Nanobody Substitutions at the Surface of a YozE SAM-like Domain

The target was a YozE SAM-like domain-containing protein from Bacillaceae, or possibly one domain of it. Its site was largely helical and rich in acidic side chains, with a few hydrophobic residues among them.

Target sequence: MVTKNGSKLSKTYFKSYMQLVMSSREFSLDEARAYAFAEIFQNDETTNGPASFEQFELAYEEMVAEQDLSN

Starting nanobody (VHH) sequence: QVQLQESGGGLVQPGGSLRLSCAASGFTFNDYNDYWVRQAPEKGLEWVSVIRWYGGRKLYADSVKGRFTVSRDNAKNTLYLQMNSLKPEDAAQYYCAKRLQAGEGKWTYVRGQGTQVTVSS

Here is the predicted structure of the unmutated complex.
């Protein structure tokens, strides 16, 4: 779901979203990111404003470190 | 072979500064994201910063934002982390890492051996 009315979507929201997509669809992190970007941002960085996209980017990078750079 | 070597760690007092370096061989920075991560004894691996391949966009963990600055010198194949206003909670082994393309749509990661940062009064 995409918010249109100025509420910033949080890093926590995006992490939870991508985690759910990974578990429910058996997606990798990168597949989940692509899915989330299409569904939430309509493949456009500006759809929910720069603050929300920054939170999305932070969520992704934190998950990369936790999953791909550990072990 | 791609190799990464961190340096610049050491002992510093709270409020102090350090500059970490990560020397790389065997590739260009234009094609890969460059990461700083850290690990403290009582924590798992924590993402600190990334400088993105495309456009050089820089992102920081909330815990270091405004205090740390990542930069890259492409001519020297070197990634830097300027750390200011250091706190005891910043003490950790710091690693640089690169996300390398391993094939179409596939990635692998290279990480250095790390450099220790100790913050104590």
């Amino acid at each position: 779901m995409v918010t249109k009315n100025g509420s910033k979507l949080s890093k926590t929201y995006f992490k939870s979203y991508m985690q759910l997509v990974m578990s429910s669809r058996e997606f990798s992190l990168d597949e989940a990111r692509a899915y989330a970007f299409a569904e939430i941002f309509q493949n456009d960085e500006t759809t929910n404003g720069p603050a929300s996209f920054e939170q999305f980017e932070l969520a992704y990078e934190e998950m990369v470190a936790e999953q791909d750079l550990s072990n | 072979q791609v190799q990464l070597q961190e340096s610049g760690g050491g002992l510093v007092q709270p409020g102090g500064s350090l500059r970490l370096s990560c020397a790389a061989s065997g590739f260009t920075f234009n094609d890969y994201n460059d990461y700083w991560v850290r690990q403290a004894p009582e924590k798992g691996l924590e993402w600190v910063s990334v400088i993105r391949w495309y456009g050089g966009r820089k992102l920081y963990a909330d815990s270091v934002k405004g205090r740390f600055t990542v930069s890259r010198d492409n001519a020297k194949n070197t990634l830097y982390l300027q750390m200011n206003s250091l706190k005891p909670e910043d003490a950790a082994q710091y690693y640089c890492a690169k996300r390398l393309q391993a094939g179409e749509g596939k990635w692998t990661y290279v990480r250095g051996q790390g450099t220790q940062v100790t913050v104590s009064s």

Residues were numbered sequentially along each chain, without an antibody numbering scheme. All structures and outcomes were computed rather than measured, with each design judged at its predicted interface. Each mutant was compared with the reference, the best design up to that point, beginning with the starting nanobody.

1. With Tyr35Phe, Arg57Gly and Arg99Lys applied, the reference remained the better predicted binder. The substitutions removed a hydroxyl from CDR1 and a positive charge from CDR2, and exchanged a guanidinium group for an amine in CDR3. Neither design could be placed reliably on the target, so no contact could account for the difference.

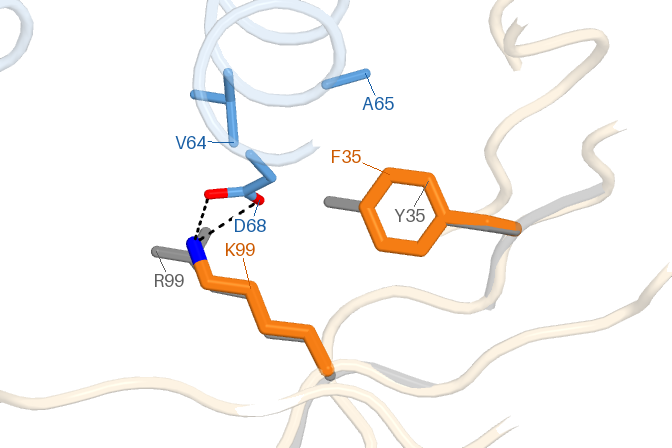
Arg99Lys and Tyr35Phe near target Val64, Ala65 and Asp68, with the old binder laid onto the new pose (old side chains gray, new ones orange, target residues blue). Dashes in these pictures mark polar contacts in a single prediction; the text follows the consensus of the predictions, so the two can differ.

2. For Val50Tyr, Arg99Phe and Tyr109His, the computed verdict was a loss. Aromatic rings replaced a small CDR2 residue and a charged CDR3 residue, while the ring at position 109 became smaller. The binding mode stayed uncertain, and the three effects could not be separated.

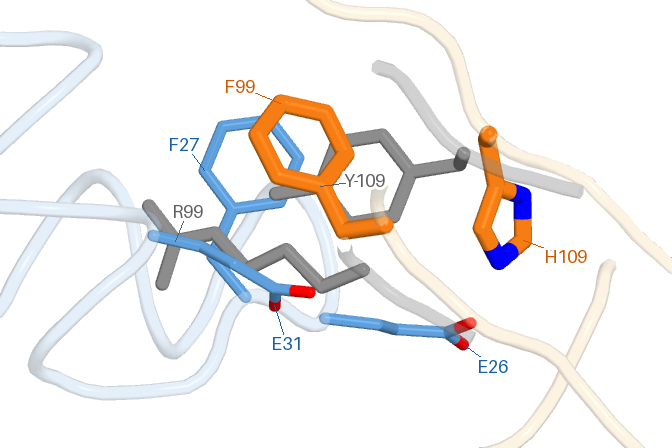
Arg99Phe and Tyr109His near target Glu26, Phe27 and Glu31, with the old binder laid onto the new pose.

3. Once Leu59Tyr, Gly103Ser and Trp107Tyr were introduced, the predicted interaction weakened. CDR2 gained an aromatic ring, while CDR3 gave up a flexible glycine and its bulky indole. Without a dependable pose, the cause remained open.

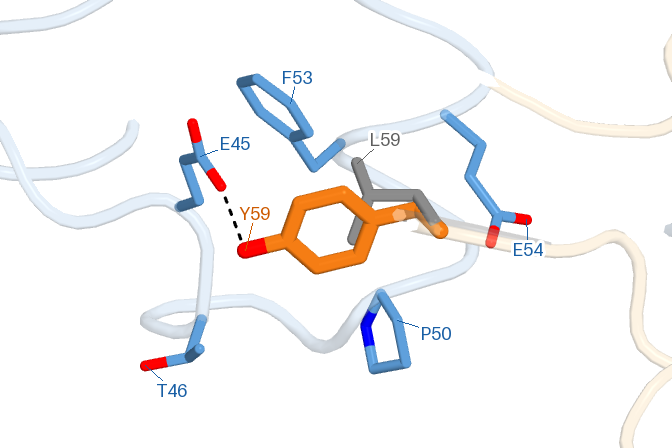
Leu59Tyr near target Glu45, Phe53 and Glu54, with the old binder laid onto the new pose.

4. Swapped into the reference, Arg52Tyr, Leu59Met and Arg99Tyr impaired modelled binding. Removing positive charge from both CDR2 and CDR3 may have suited an acidic target poorly, although no trustworthy contacts were available to support this.

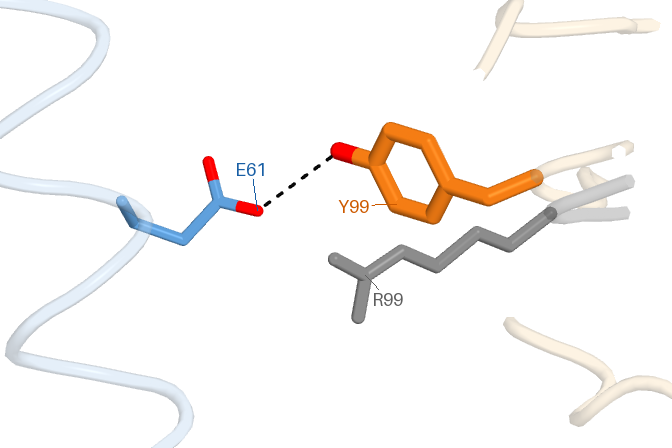
Arg99Tyr near target Glu61, with the old binder laid onto the new pose.

5. When Tyr109Asp was made alone, the reference was still expected to bind better. A carboxylate in CDR3 might have been repelled by the acidic surface, but the nanobody's orientation was again unresolved.

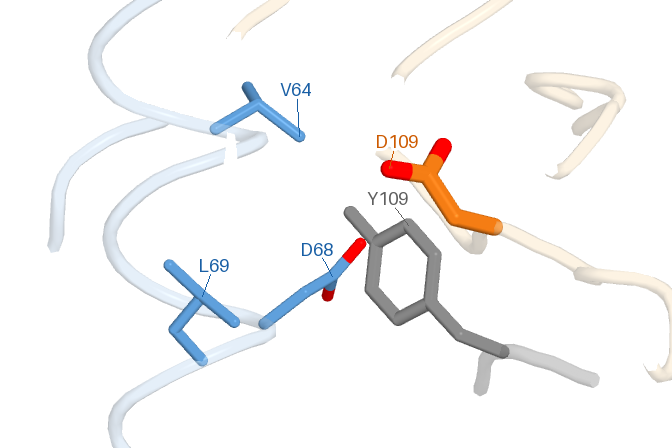
Tyr109Asp with target Val64, Asp68 and Leu69.

6. Evaluation of Tyr35Thr, Arg99Asn and Tyr109Leu returned a predicted loss. Two aromatic rings and a positive charge gave way to smaller neutral groups in CDR1 and CDR3. No credible pose emerged to explain the result, and the starting design remained the reference.

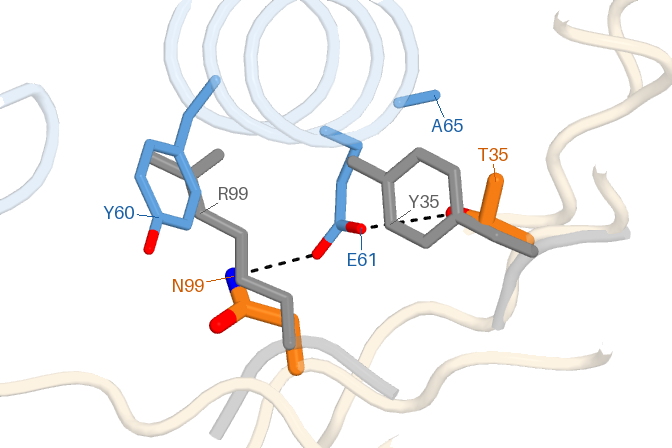
Arg99Asn and Tyr35Thr near target Tyr60, Glu61 and Ala65, with the old binder laid onto the new pose.

7. Once Tyr109Met was introduced, the predicted interaction strengthened. The nanobody now took up a well-defined pose, with Met109 in CDR3 resting against target Asp68 and Leu69. A flexible, nonpolar side chain probably fitted beside that leucine better than a rigid tyrosine or a charged aspartate. This mutant became the reference.

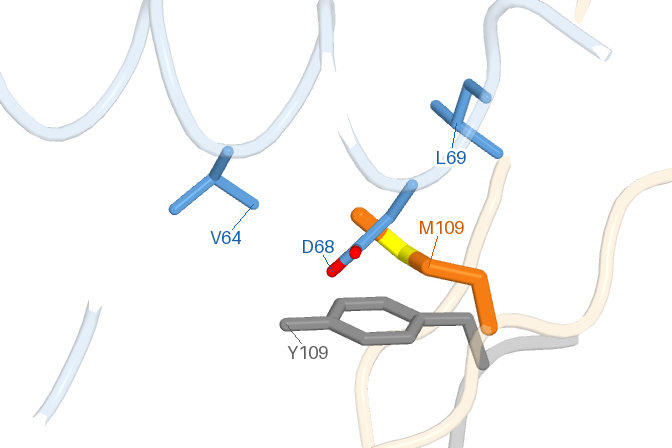
Tyr109Met with target Val64, Asp68 and Leu69.

8. Placed in the reference, Phe29Ser, Leu59Tyr and Trp107Tyr greatly boosted modelled binding. In CDR2, Tyr59 kept the leucine's contact with target Glu57 and also reached Leu58. In CDR3, Trp107 had lain against and hydrogen-bonded to target Asp30, whereas Tyr107 did both with Asp68. Binder Gln101 now met target Asp30, and binder Arg57 moved its salt bridge from target Glu57 to Glu45. Position 29 in CDR1 made no lasting contact in either form. No single substitution could be credited, and all three were carried forward.

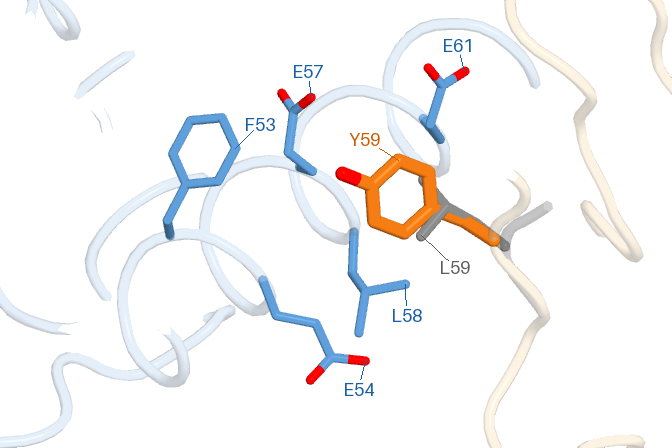
Leu59Tyr with target Glu54, Glu57, Leu58 and Glu61.

9. With Tyr35Val, Ala97Met and Gln101Gly applied, the reference was by far the better predicted binder. Binder Tyr35 had hydrogen-bonded to target Glu61 and leaned on Glu61, Val64 and Leu69. In CDR3, Ala97 had touched target Leu69, and Gln101 target Asp30. The mutant had no reliable pose, perhaps because valine and glycine were too short to keep these contacts or because methionine crowded the leucine.

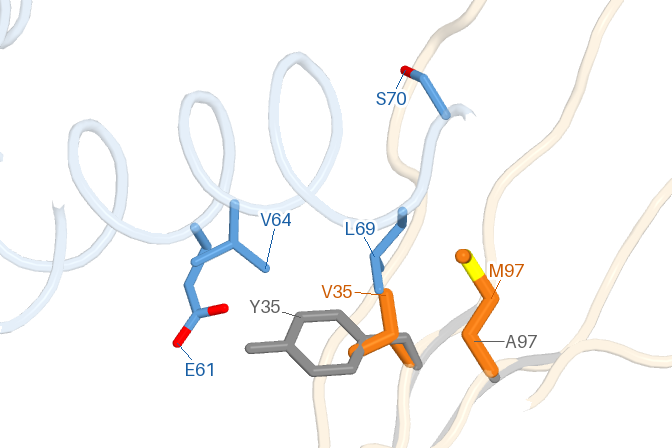
Tyr35Val and Ala97Met near target Glu61, Val64 and Leu69, with the mutant laid onto the earlier design's pose.

10. For Asn30Ser, the computed verdict was a large loss. Neither side chain at this CDR1 position engaged the target consistently. Elsewhere, binder Tyr107 lost its hydrogen bond to target Asp68 and came against target Asp30, which binder Gln101 left. These shifts suggested an indirect effect on CDR3 but did not explain the size of the loss.

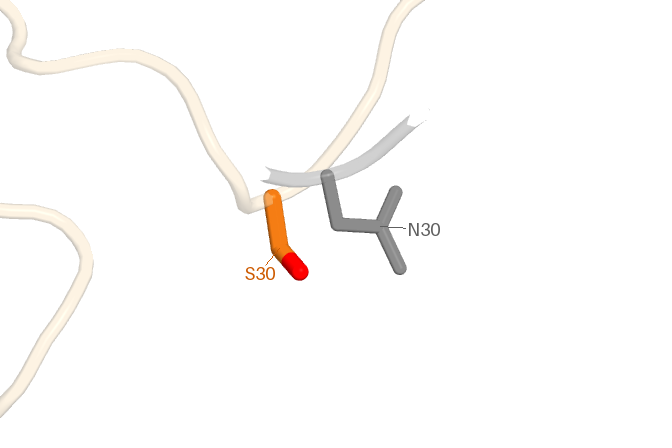
Asn30Ser, with no target residue close enough to be drawn.

11. Once Val50Asn, Arg52Asn and Gln101Lys were introduced, the predicted interaction weakened sharply. Binder Val50 had contacted target Glu61, and Gln101 target Asp30. Binder Arg52, though close to the like charge of target Arg33, had formed salt bridges with Glu57 and Glu61. Neutral asparagine could not replace those bridges, a plausible but unisolated reason why the pose became uncertain.

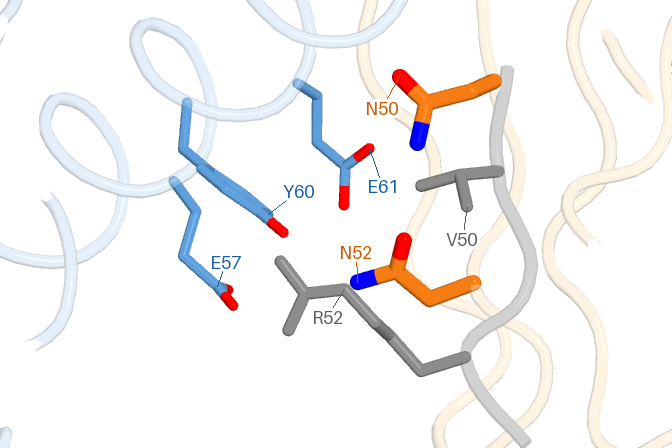
Arg52Asn and Val50Asn with target Glu57, Tyr60 and Glu61.

12. Swapped into the reference, Asn30Ser, Tyr59Leu and Glu104Asn improved modelled binding. The restored Leu59 touched target Glu57 but not Leu58, and binder Arg57 returned its salt bridge from target Glu45 to Glu57. Binder Ser30 made no stable contact, and Tyr107 lost its hydrogen bond to target Asp68. Position 104 in CDR3 only grazed target Glu31 before and after, though removing its charge may have eased repulsion. All three substitutions entered the reference, even though Asn30Ser had been strongly unfavorable alone.

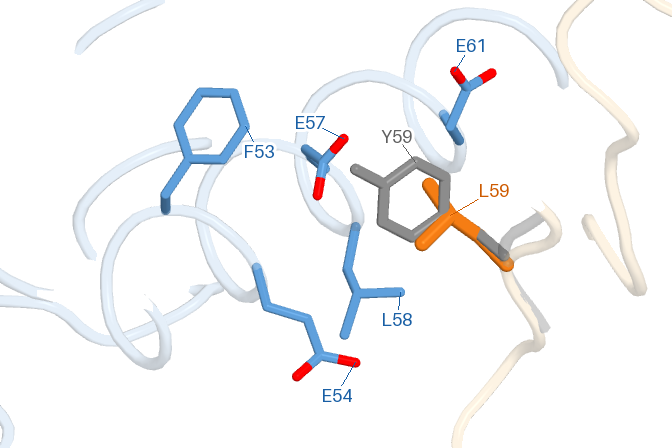
Tyr59Leu with target Glu54, Glu57, Leu58 and Glu61.

13. When Gln101His, Gly105His and Met109Trp were made in CDR3, the reference stayed ahead in predicted binding. Where Met109 had touched only target Leu69, tryptophan also reached Asp68 and Asn71 and hydrogen-bonded to the Asp68 backbone. However, position 101 lost target Asp30, position 105 lost its faint contacts with target Ser28, Asp30 and Glu31, and binder Arg111 lost its hydrogen bond to the target Leu69 backbone. These losses apparently outweighed the added packing.

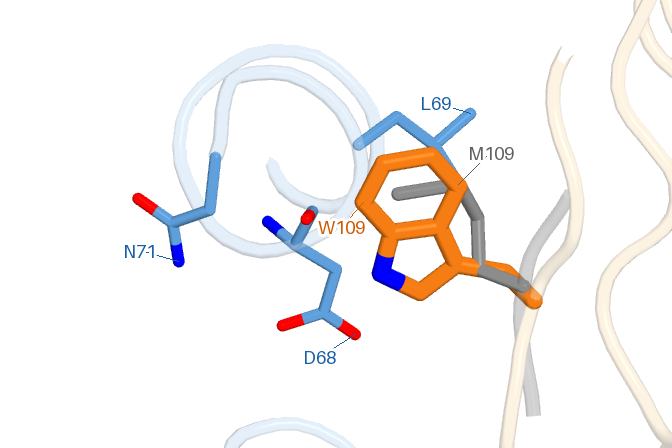
Met109Trp with target Asp68, Leu69 and Asn71.

14. Evaluation of Tyr54Asp returned a predicted loss. Neither residue at this CDR2 position held a persistent contact, so direct interactions offered no explanation. Longer-range repulsion from the acidic target was one possibility.

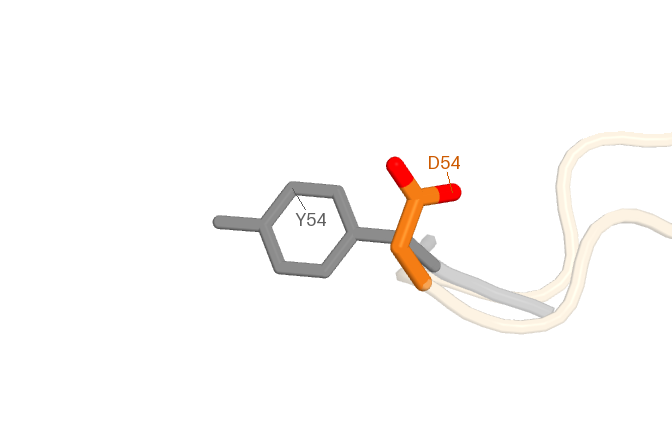
Tyr54Asp, with no target residue close enough to be drawn.

15. Once Arg52Glu, Leu59Lys and Tyr107His were introduced, the predicted interaction weakened greatly. Position 52 exchanged its salt bridges with target Glu57 and Glu61 for a negative charge beside Glu61, although binder Lys59 now bridged both glutamates. Position 107 left target Asp68 to contact and hydrogen-bond with Asp30, while binder Met109 reached Asp68. Binder Tyr35 and Arg99 lost target Leu69, and binder Leu45 lost target Ser70. The charge reversal was a likely contributor, and the lysine's bridges did not rescue the mutant.

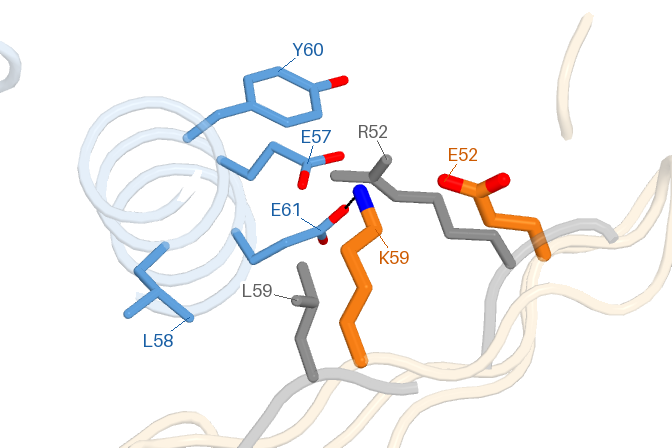
Leu59Lys and Arg52Glu with target Glu57, Leu58, Tyr60 and Glu61.

16. Placed in the reference, Arg52Ser, Arg99Ala and Gln101Arg severely impaired modelled binding. Binder Arg99 had formed salt bridges with target Asp30 and Asp68, hydrogen-bonded to Tyr60, and lain across Val64 and Leu69. Alanine could offer little of this, nor could serine supply the bridges of Arg52. The pose became unreliable, suggesting that an arginine at position 101, where glutamine had met target Asp30, could not stand in for the two removed.

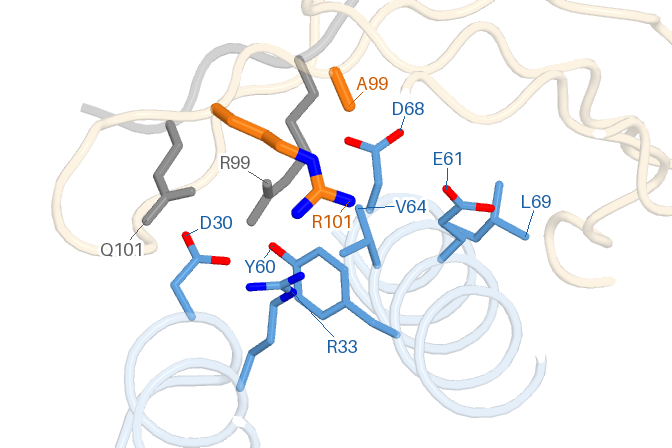
Arg99Ala and Gln101Arg with target Asp30, Arg33, Tyr60, Val64, Asp68 and Leu69.

The best design in the series was mutant 12, which differed from the start by Phe29Ser, Asn30Ser, Glu104Asn, Trp107Tyr and Tyr109Met. It ranked far above the start in predicted binding, and its interface was modelled with confidence.

Final sequence: QVQLQESGGGLVQPGGSLRLSCAASGFTSSDYNDYWVRQAPEKGLEWVSVIRWYGGRKLYADSVKGRFTVSRDNAKNTLYLQMNSLKPEDAAQYYCAKRLQAGNGKYTMVRGQGTQVTVSS

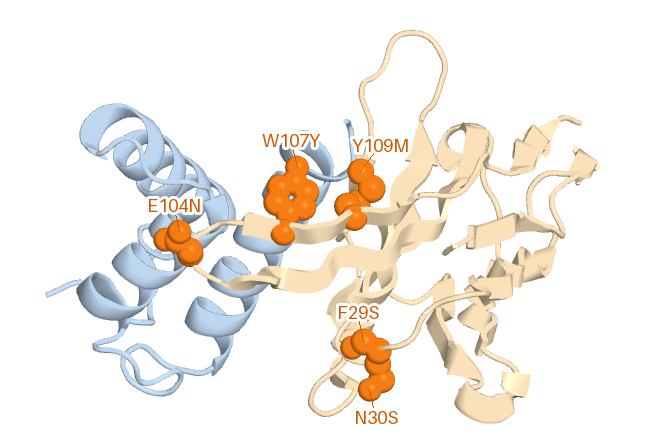
The final complex, with the target pale blue, the binder pale orange and side chains that differ from the start as orange spheres.

Overall, the predictions favored positive side chains placed directly against target carboxylates: binder Arg52 with Glu57 and Glu61, Arg57 with Glu57, and Arg99 with Asp30 and Asp68. Framework Lys65 and Asp62 added salt bridges to target Glu54 and Lys11, respectively. They also favored close packing around target Leu69, supplied by the binder's aromatic Tyr35, small Ala97, nonpolar Leu45 and flexible Met109, the last being the only substitution shown to help alone. Binder Trp47, Val50 and Leu59 laid hydrophobic surface along the target helix from Glu57 to Ala65, while neutral Gln101 and Tyr107 met target Asp30 and Asp68.

The predictions disfavored aspartate at binder positions 54 and 109, as well as every combination that replaced Tyr35, Arg52, Arg99 or Gln101, although these residues were never changed singly. Extra contacts at one position did not ensure a better design, and substitutions away from the interface were not safe to treat as neutral.